The target is a DUF3892 domain-containing protein from Micrococcales.

Target sequence: MWERRITHVRRDRQGVTTHVGMPGVWNETVPEAIKDIENRQKNYYVEWPERRTEVRVVNAFPKYLRTDRDNTPRNNLDDLPTF

Starting nanobody, numbered sequentially along the chain: QVQLVESGGGSVQAGGSLRLSCAASGNTSSIVLYGWFRQAPGKEREGVAALYTGSRDTYYADSVKGRFTVSLDNAKNTVYLQMNSLKPEDTALYYCAAFDREYWSSSDYEEEYDYWGQGTQVTVSA

All structures and binding outcomes here are computed predictions, and none has been measured.

## Round 1: Tyr109

If we change the binder's Tyr109 to Thr, should we expect an improvement? No, predicted binding stays about level. Neither side chain at this CDR3 position keeps a steady hold on the target, which probably explains the indifference. The starting design remains the baseline.

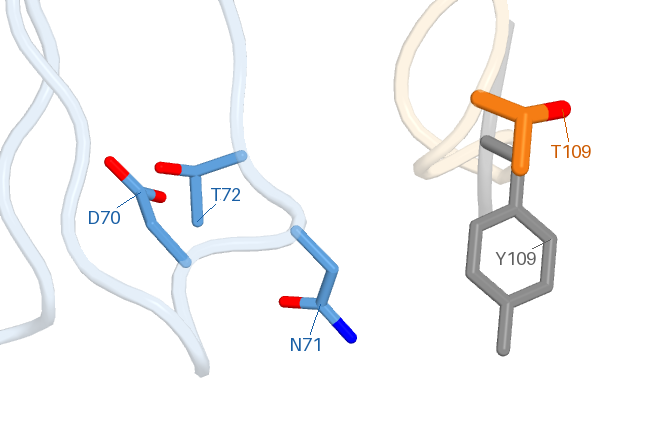
Tyr109 to Thr near target Asp70, Asn71 and Thr72, with the old side chain gray, the new one orange and target residues blue. The close-ups each come from a single predicted structure, whose polar contacts are dashed; a bond that most other predictions lack is treated as absent in the text.

## Round 2: Thr53, Trp104 and Tyr109

How would Thr53 to Tyr, Trp104 to Lys and Tyr109 to Ser affect engagement with the target? Predicted engagement hardly moves, so the baseline stays.

In CDR2, position 53 trades a hydrogen bond to target Gln14 for packing against it. In CDR3, position 104 loses a faint contact with target Val16, while Ser109 grazes Pro73. The binder shifts, bringing its Leu33 against target Arg74 and its Phe99 against Pro73 and Arg74, so gains may offset losses.

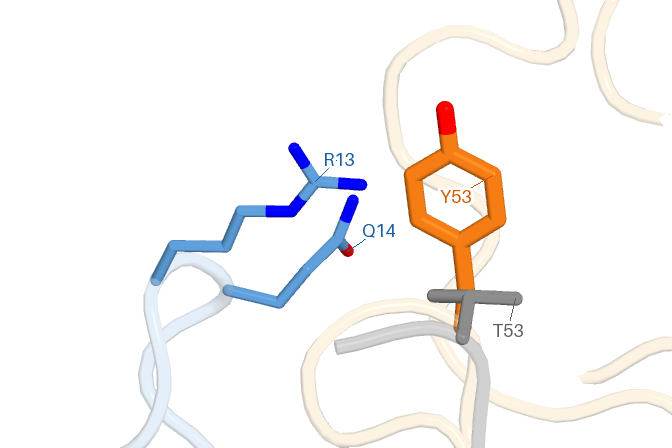
Thr53 to Tyr beside target Arg13 and Gln14.

## Round 3: Ser105, Ser107 and Tyr109

After Ser105 to Glu, Ser107 to Gly and Tyr109 to Thr, does binding go up or down? It is predicted to go up, and all three CDR3 changes enter the baseline.

None of the old residues has a steady target contact. Now Glu105 brushes target Arg74 and Asp78, Gly107 brushes Pro73, and Thr109 remains free. Glycine may let the loop settle more comfortably, but such light contacts do not reveal which change matters.

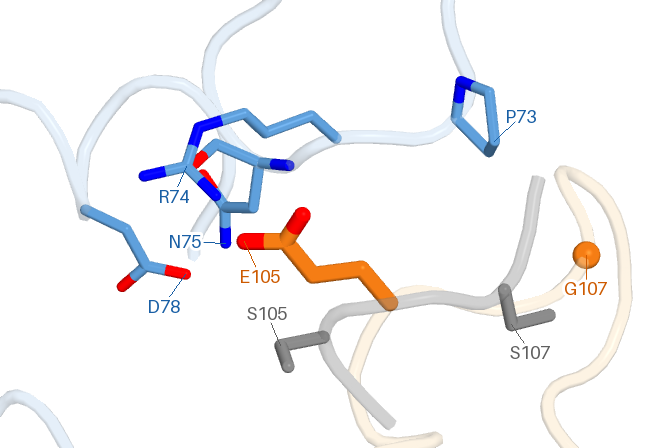
Ser107 to Gly and Ser105 to Glu near target Pro73, Arg74, Asn75 and Asp78, with the old binder laid onto the new pose.

## Round 4: Leu33, Tyr59 and Arg101

How do Leu33 to Phe, Tyr59 to Trp and Arg101 to Gly look for binding? Very poor: predicted binding falls sharply, and the baseline stands.

In the baseline, Leu33 in CDR1 and Tyr59 in CDR2 rest against target Pro62, Tyr59 also meets Pro31, and Arg101 in CDR3 hydrogen-bonds to Gln14. The variant cannot be placed reliably. Larger rings may crowd the prolines, and glycine lacks arginine's hydrogen-bonding side chain, but these effects cannot be separated here.

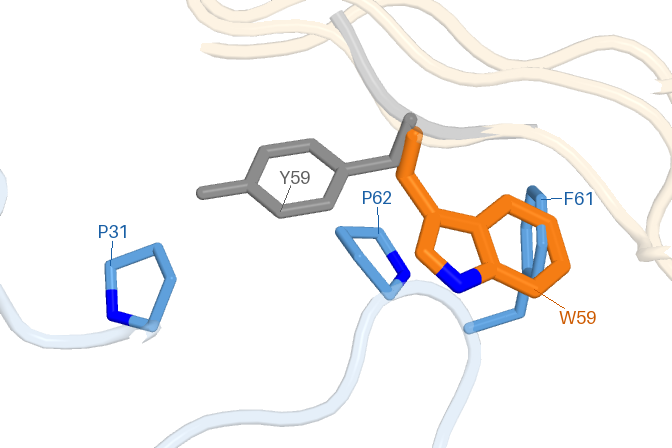
Tyr59 to Trp, laid onto the baseline pose, near target Pro31, Phe61 and Pro62.

## Round 5: Arg101

What is the verdict on Arg101 to Lys? Unfavourable: predicted binding goes down, so the baseline keeps arginine. Its branched tip hydrogen-bonds to both the backbone and side chain of target Gln14. Lysine preserves the charge but only the side-chain bond, a plausible cost in this version of the loop.

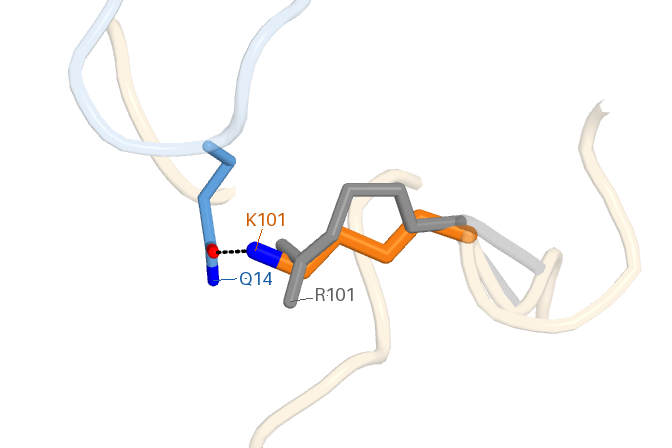
Arg101 to Lys beside target Gln14.

## Round 6: Ile31

If we change Ile31 to Val, should we expect an improvement? Yes, binding is expected to improve, and Val31 joins the baseline. This CDR1 residue hydrogen-bonds to target Gln14 through its backbone both before and after. Valine is one carbon smaller, but the contacts do not explain the gain.

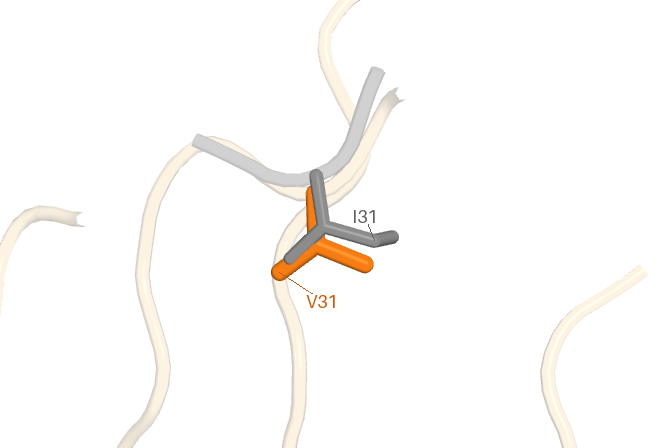
Ile31 to Val, with no target residue close enough to draw.

## Round 7: Gly107

How would Gly107 to Asp affect engagement? It greatly weakens predicted engagement, and glycine stays.

Light contacts with target Arg66 and Pro73 disappear. Binder Arg101 also loses its hydrogen bond to target Gln14, and binder Trp104 leaves target Tyr64. Glycine permits backbone shapes that other residues resist, so adding a side chain may distort CDR3 more widely.

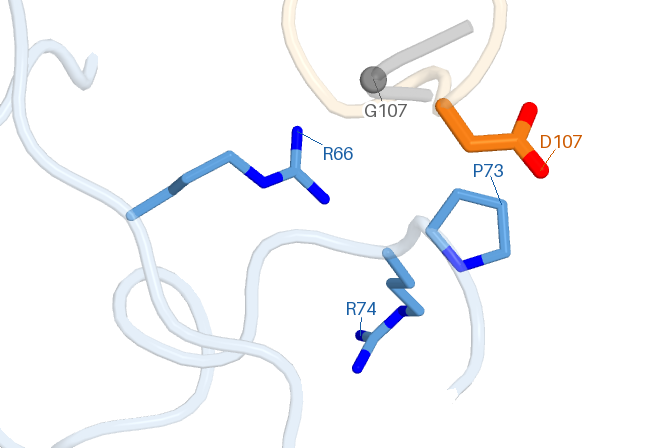
Gly107 to Asp near target Arg66, Pro73 and Arg74.

## Round 8: Tyr52, Gly54 and Asp108

After Tyr52 to Leu, Gly54 to Ser and Asp108 to Leu, does binding go up or down? It is predicted to drop steeply, so none is kept.

The baseline's Tyr52 lies against target Val16 and Pro62. Its CDR2 neighbour Gly54 only skims target Asp12 through Gln14, and Asp108 in CDR3 skims Pro73. Losing the broad aromatic ring is a reasonable suspect, but the changes come together and yield no dependable pose.

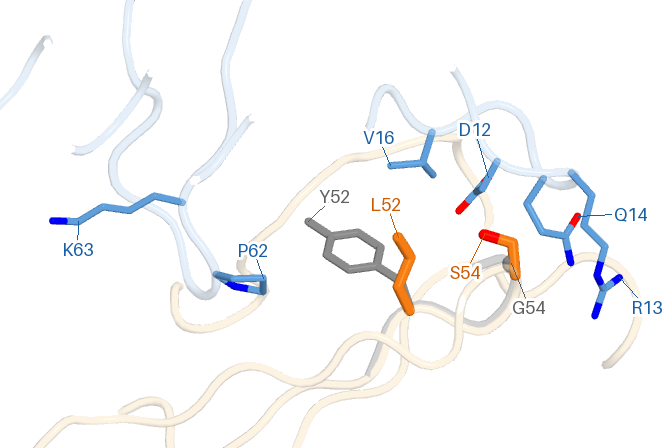
Tyr52 to Leu and Gly54 to Ser, laid onto the baseline pose, near target Asp12, Gln14, Val16 and Pro62.

## Round 9: Ser29, Thr53 and Ser106

How do Ser29 to Glu, Thr53 to Val and Ser106 to Asp look for binding? Poor: predicted binding deteriorates badly, and the baseline holds.

Position 29 in CDR1 loses its backbone hydrogen bond to target Gln14. Val53, lacking threonine's hydroxyl, merely leans on that glutamine, and position 106 in CDR3 loses a backbone bond to target Arg74. Binder Gly54 gains a bond to Gln14, but binder Arg101 loses one, and binder Glu110 releases target Arg56 and Tyr64. The damage seems spread across a polar network.

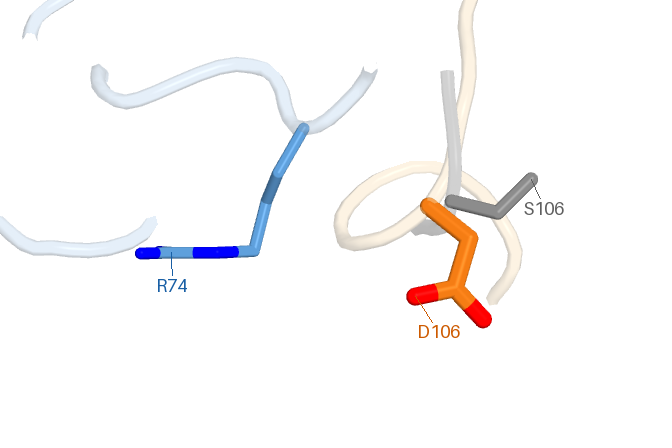
Ser106 to Asp beside target Arg74.

## Round 10: Val32, Trp104 and Tyr113

What is the verdict on Val32 to Asp, Trp104 to Phe and Tyr113 to Met? Strongly unfavourable for predicted binding, so all three are dropped.

Before the changes, Val32 in CDR1 nestles against target Gln14 and Val16. In CDR3, Trp104 covers target Val16 and Tyr64, and Tyr113 hydrogen-bonds to the backbone of Phe61. Afterwards, the binder's placement is uncertain. Burying a charge, shrinking a ring and removing a hydroxyl could each contribute.

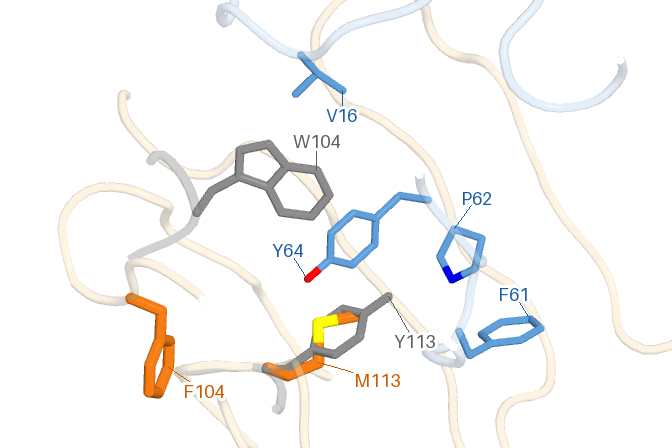
Trp104 to Phe and Tyr113 to Met, laid onto the baseline pose, near target Val16, Phe61, Pro62 and Tyr64.

## Round 11: Phe99, Arg101 and Tyr103

If we introduce Phe99 to Ala, Arg101 to Lys and Tyr103 to Ser, should we expect an improvement? Yes, predicted binding improves, and this becomes the baseline.

Position 101 exchanges its hydrogen bond to target Gln14 for packing against Gly15 and a salt bridge with Asp78. Binder Trp104 moves from target Val16 to Pro62, while binder Glu105 gains packing against Tyr64 and a backbone bond to Arg66. Binder Thr53 loses its bond to target Gln14, and Glu110 its salt bridge with target Arg56.

Positions 99 and 103 have no steady target contact before or after. Since lysine alone fares worse in round 5, removing their rings may let CDR3 rearrange to suit it.

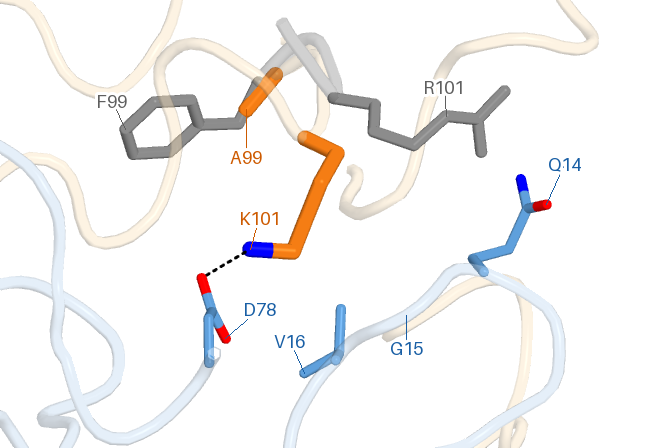
Arg101 to Lys and Phe99 to Ala near target Gln14, Gly15, Val16 and Asp78.

## Round 12: Glu112

How would Glu112 to Asp affect engagement? Modelled engagement weakens severely, so glutamate stays. This CDR3 residue both hydrogen-bonds to target Tyr64 and lies against it. Aspartate carries the same charge on a shorter arm and may not reach, though there is no trustworthy pose to confirm that.

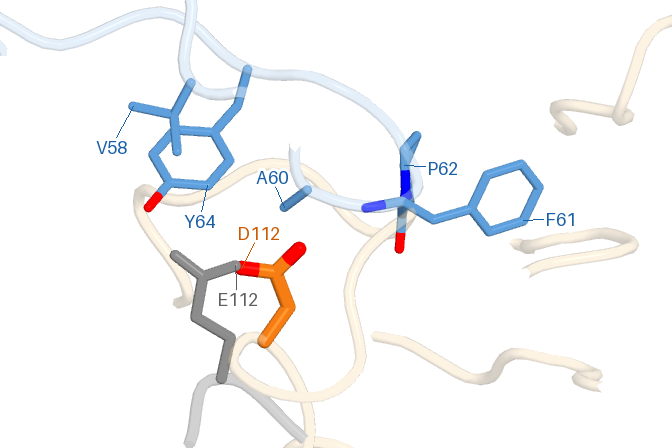
Glu112 to Asp, laid onto the baseline pose, near target Val58, Ala60 and Tyr64.

## Round 13: Gly107 again

After Gly107 to Leu, does binding go up or down? It is predicted to go far down, and the baseline is unchanged.

By now, the backbone of Gly107 hydrogen-bonds to target Tyr64. With leucine, the binder shifts and this position only grazes target Trp2 and Arg4. Both a charged and a greasy replacement fare badly, suggesting a need for glycine's small size or flexibility.

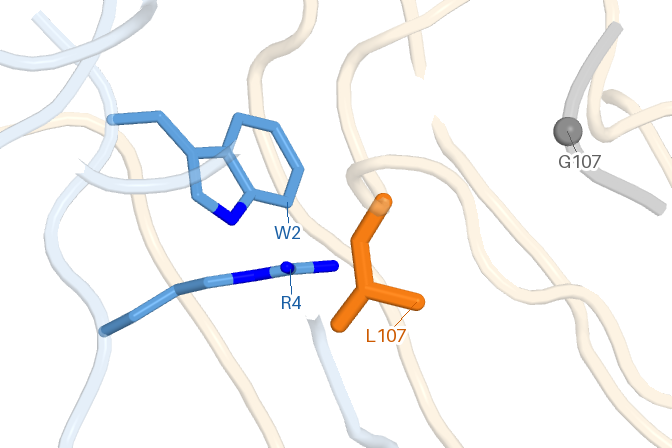
Gly107 to Leu near target Trp2 and Arg4, with the old binder laid onto the new pose.

## Round 14: Tyr59

How does Tyr59 to Leu look for binding? Very poor: computed binding drops heavily, so tyrosine remains. Its ring sits against target Pro31 and Pro62, whereas the variant finds no convincing placement. Flat aromatic faces pair well with proline rings, and branched leucine probably cannot reproduce that fit.

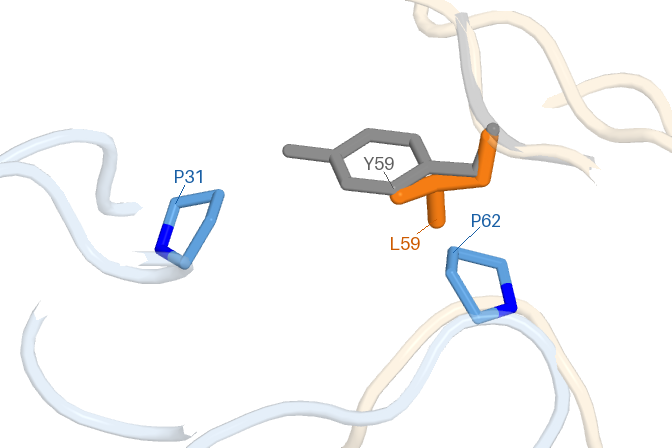
Tyr59 to Leu, laid onto the baseline pose, beside target Pro31 and Pro62.

## Round 15: Leu33, Tyr52 and Tyr59

What is the verdict on Leu33 to Met, Tyr52 to Trp and Tyr59 to Phe? Unfavourable: predicted binding is far weaker, and none is carried forward.

All three original residues press against target Pro62. Each replacement looks conservative, yet together they leave no reliable pose. The fit around this proline may depend on exact shape, although no single change can be blamed.

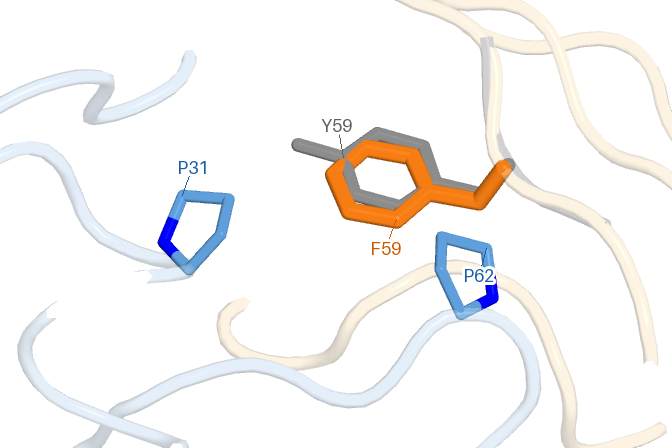
Tyr59 to Phe, laid onto the baseline pose, beside target Pro31 and Pro62.

## Round 16: Tyr113

If we change Tyr113 to Pro, should we expect an improvement? No, expect no meaningful difference, and the baseline stays.

Proline gives up the hydrogen bond to the backbone of target Phe61, and binder Glu112 loses its hold on target Tyr64. The contacts do not explain why this is tolerated. It also suggests that lost reach alone cannot account for round 12.

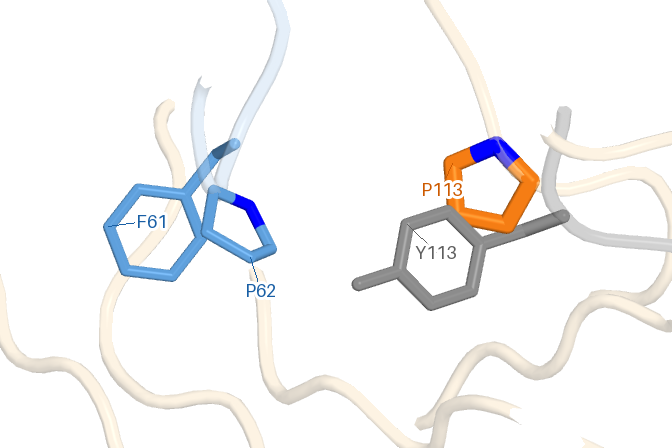
Tyr113 to Pro near target Phe61 and Pro62.

## Round 17: Ser55, Tyr59 and Glu105

How would Ser55 to Asp, Tyr59 to Phe and Glu105 to Gln affect engagement? Predicted engagement is much weaker, so the baseline stands.

Ser55 in CDR2 bonds through its backbone to target Asp12, which an aspartate might repel. Phe59 removes the hydroxyl from the ring facing target Pro31 and Pro62. Glu105 engages target Tyr64 and Arg66 but sits near the like-charged Asp78, so glutamine could ease repulsion. With no credible pose for the variant, these effects remain guesses.

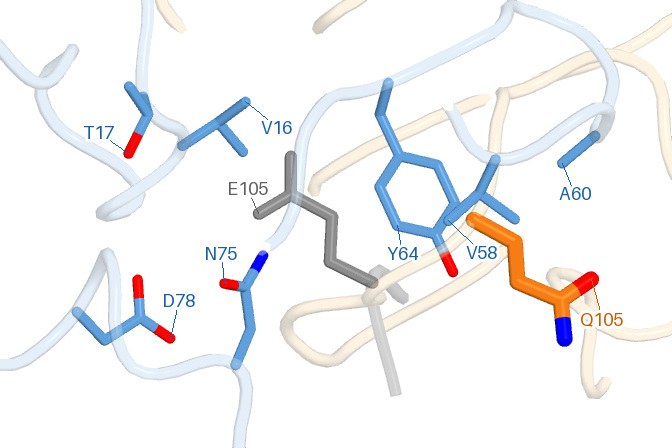
Glu105 to Gln, laid onto the baseline pose, near target Tyr64, Asn75 and Asp78.

## Round 18: Leu33

After Leu33 to Phe, does binding go up or down? Predicted binding falls sharply, and leucine is retained. Leu33 fits against target Pro62, while the variant cannot be positioned with confidence. A rigid ring is probably too bulky here, which may also contribute to the decline in round 4.

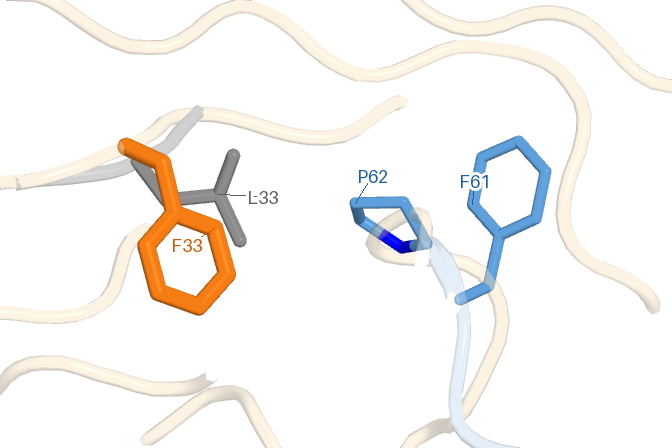
Leu33 to Phe, laid onto the baseline pose, beside target Phe61 and Pro62.

## What this target wants

The best design carries the changes from rounds 3, 6 and 11, and is predicted to bind far better than the start, with a confidently modelled interface.

Final sequence: QVQLVESGGGSVQAGGSLRLSCAASGNTSSVVLYGWFRQAPGKEREGVAALYTGSRDTYYADSVKGRFTVSLDNAKNTVYLQMNSLKPEDTALYYCAAADKESWESGDTEEEYDYWGQGTQVTVSA

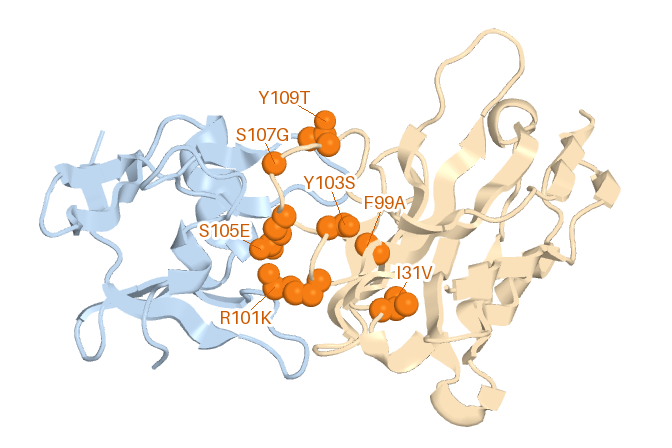
The final complex, with the target pale blue, the binder pale orange and side chains that differ from the start as orange spheres.

The predictions favor a closely fitted hydrophobic surface around target Phe61 and Pro62, built from binder Leu33, Phe37, Ala50, Tyr52, Tyr59 and Trp104. Single changes support leucine at 33 and tyrosine at 59 most directly. Alongside, binder Val32 rests against target Gln14 and Val16, the backbones of Ser29 and Val31 bond to Gln14, and that of Ser55 bonds to Asp12.

In CDR3, they favor glycine at 107 and glutamate at 112, which join Trp104 and Glu105 around target Tyr64. Lys101, paired with target Asp78, is favored in the company of small residues at 99 and 103, but not as a lone change.

They argue against an aromatic ring at 33, leucine at 59, a shorter acid at 112, aspartate or leucine at 107, and reshaping several residues around target Pro62 at once.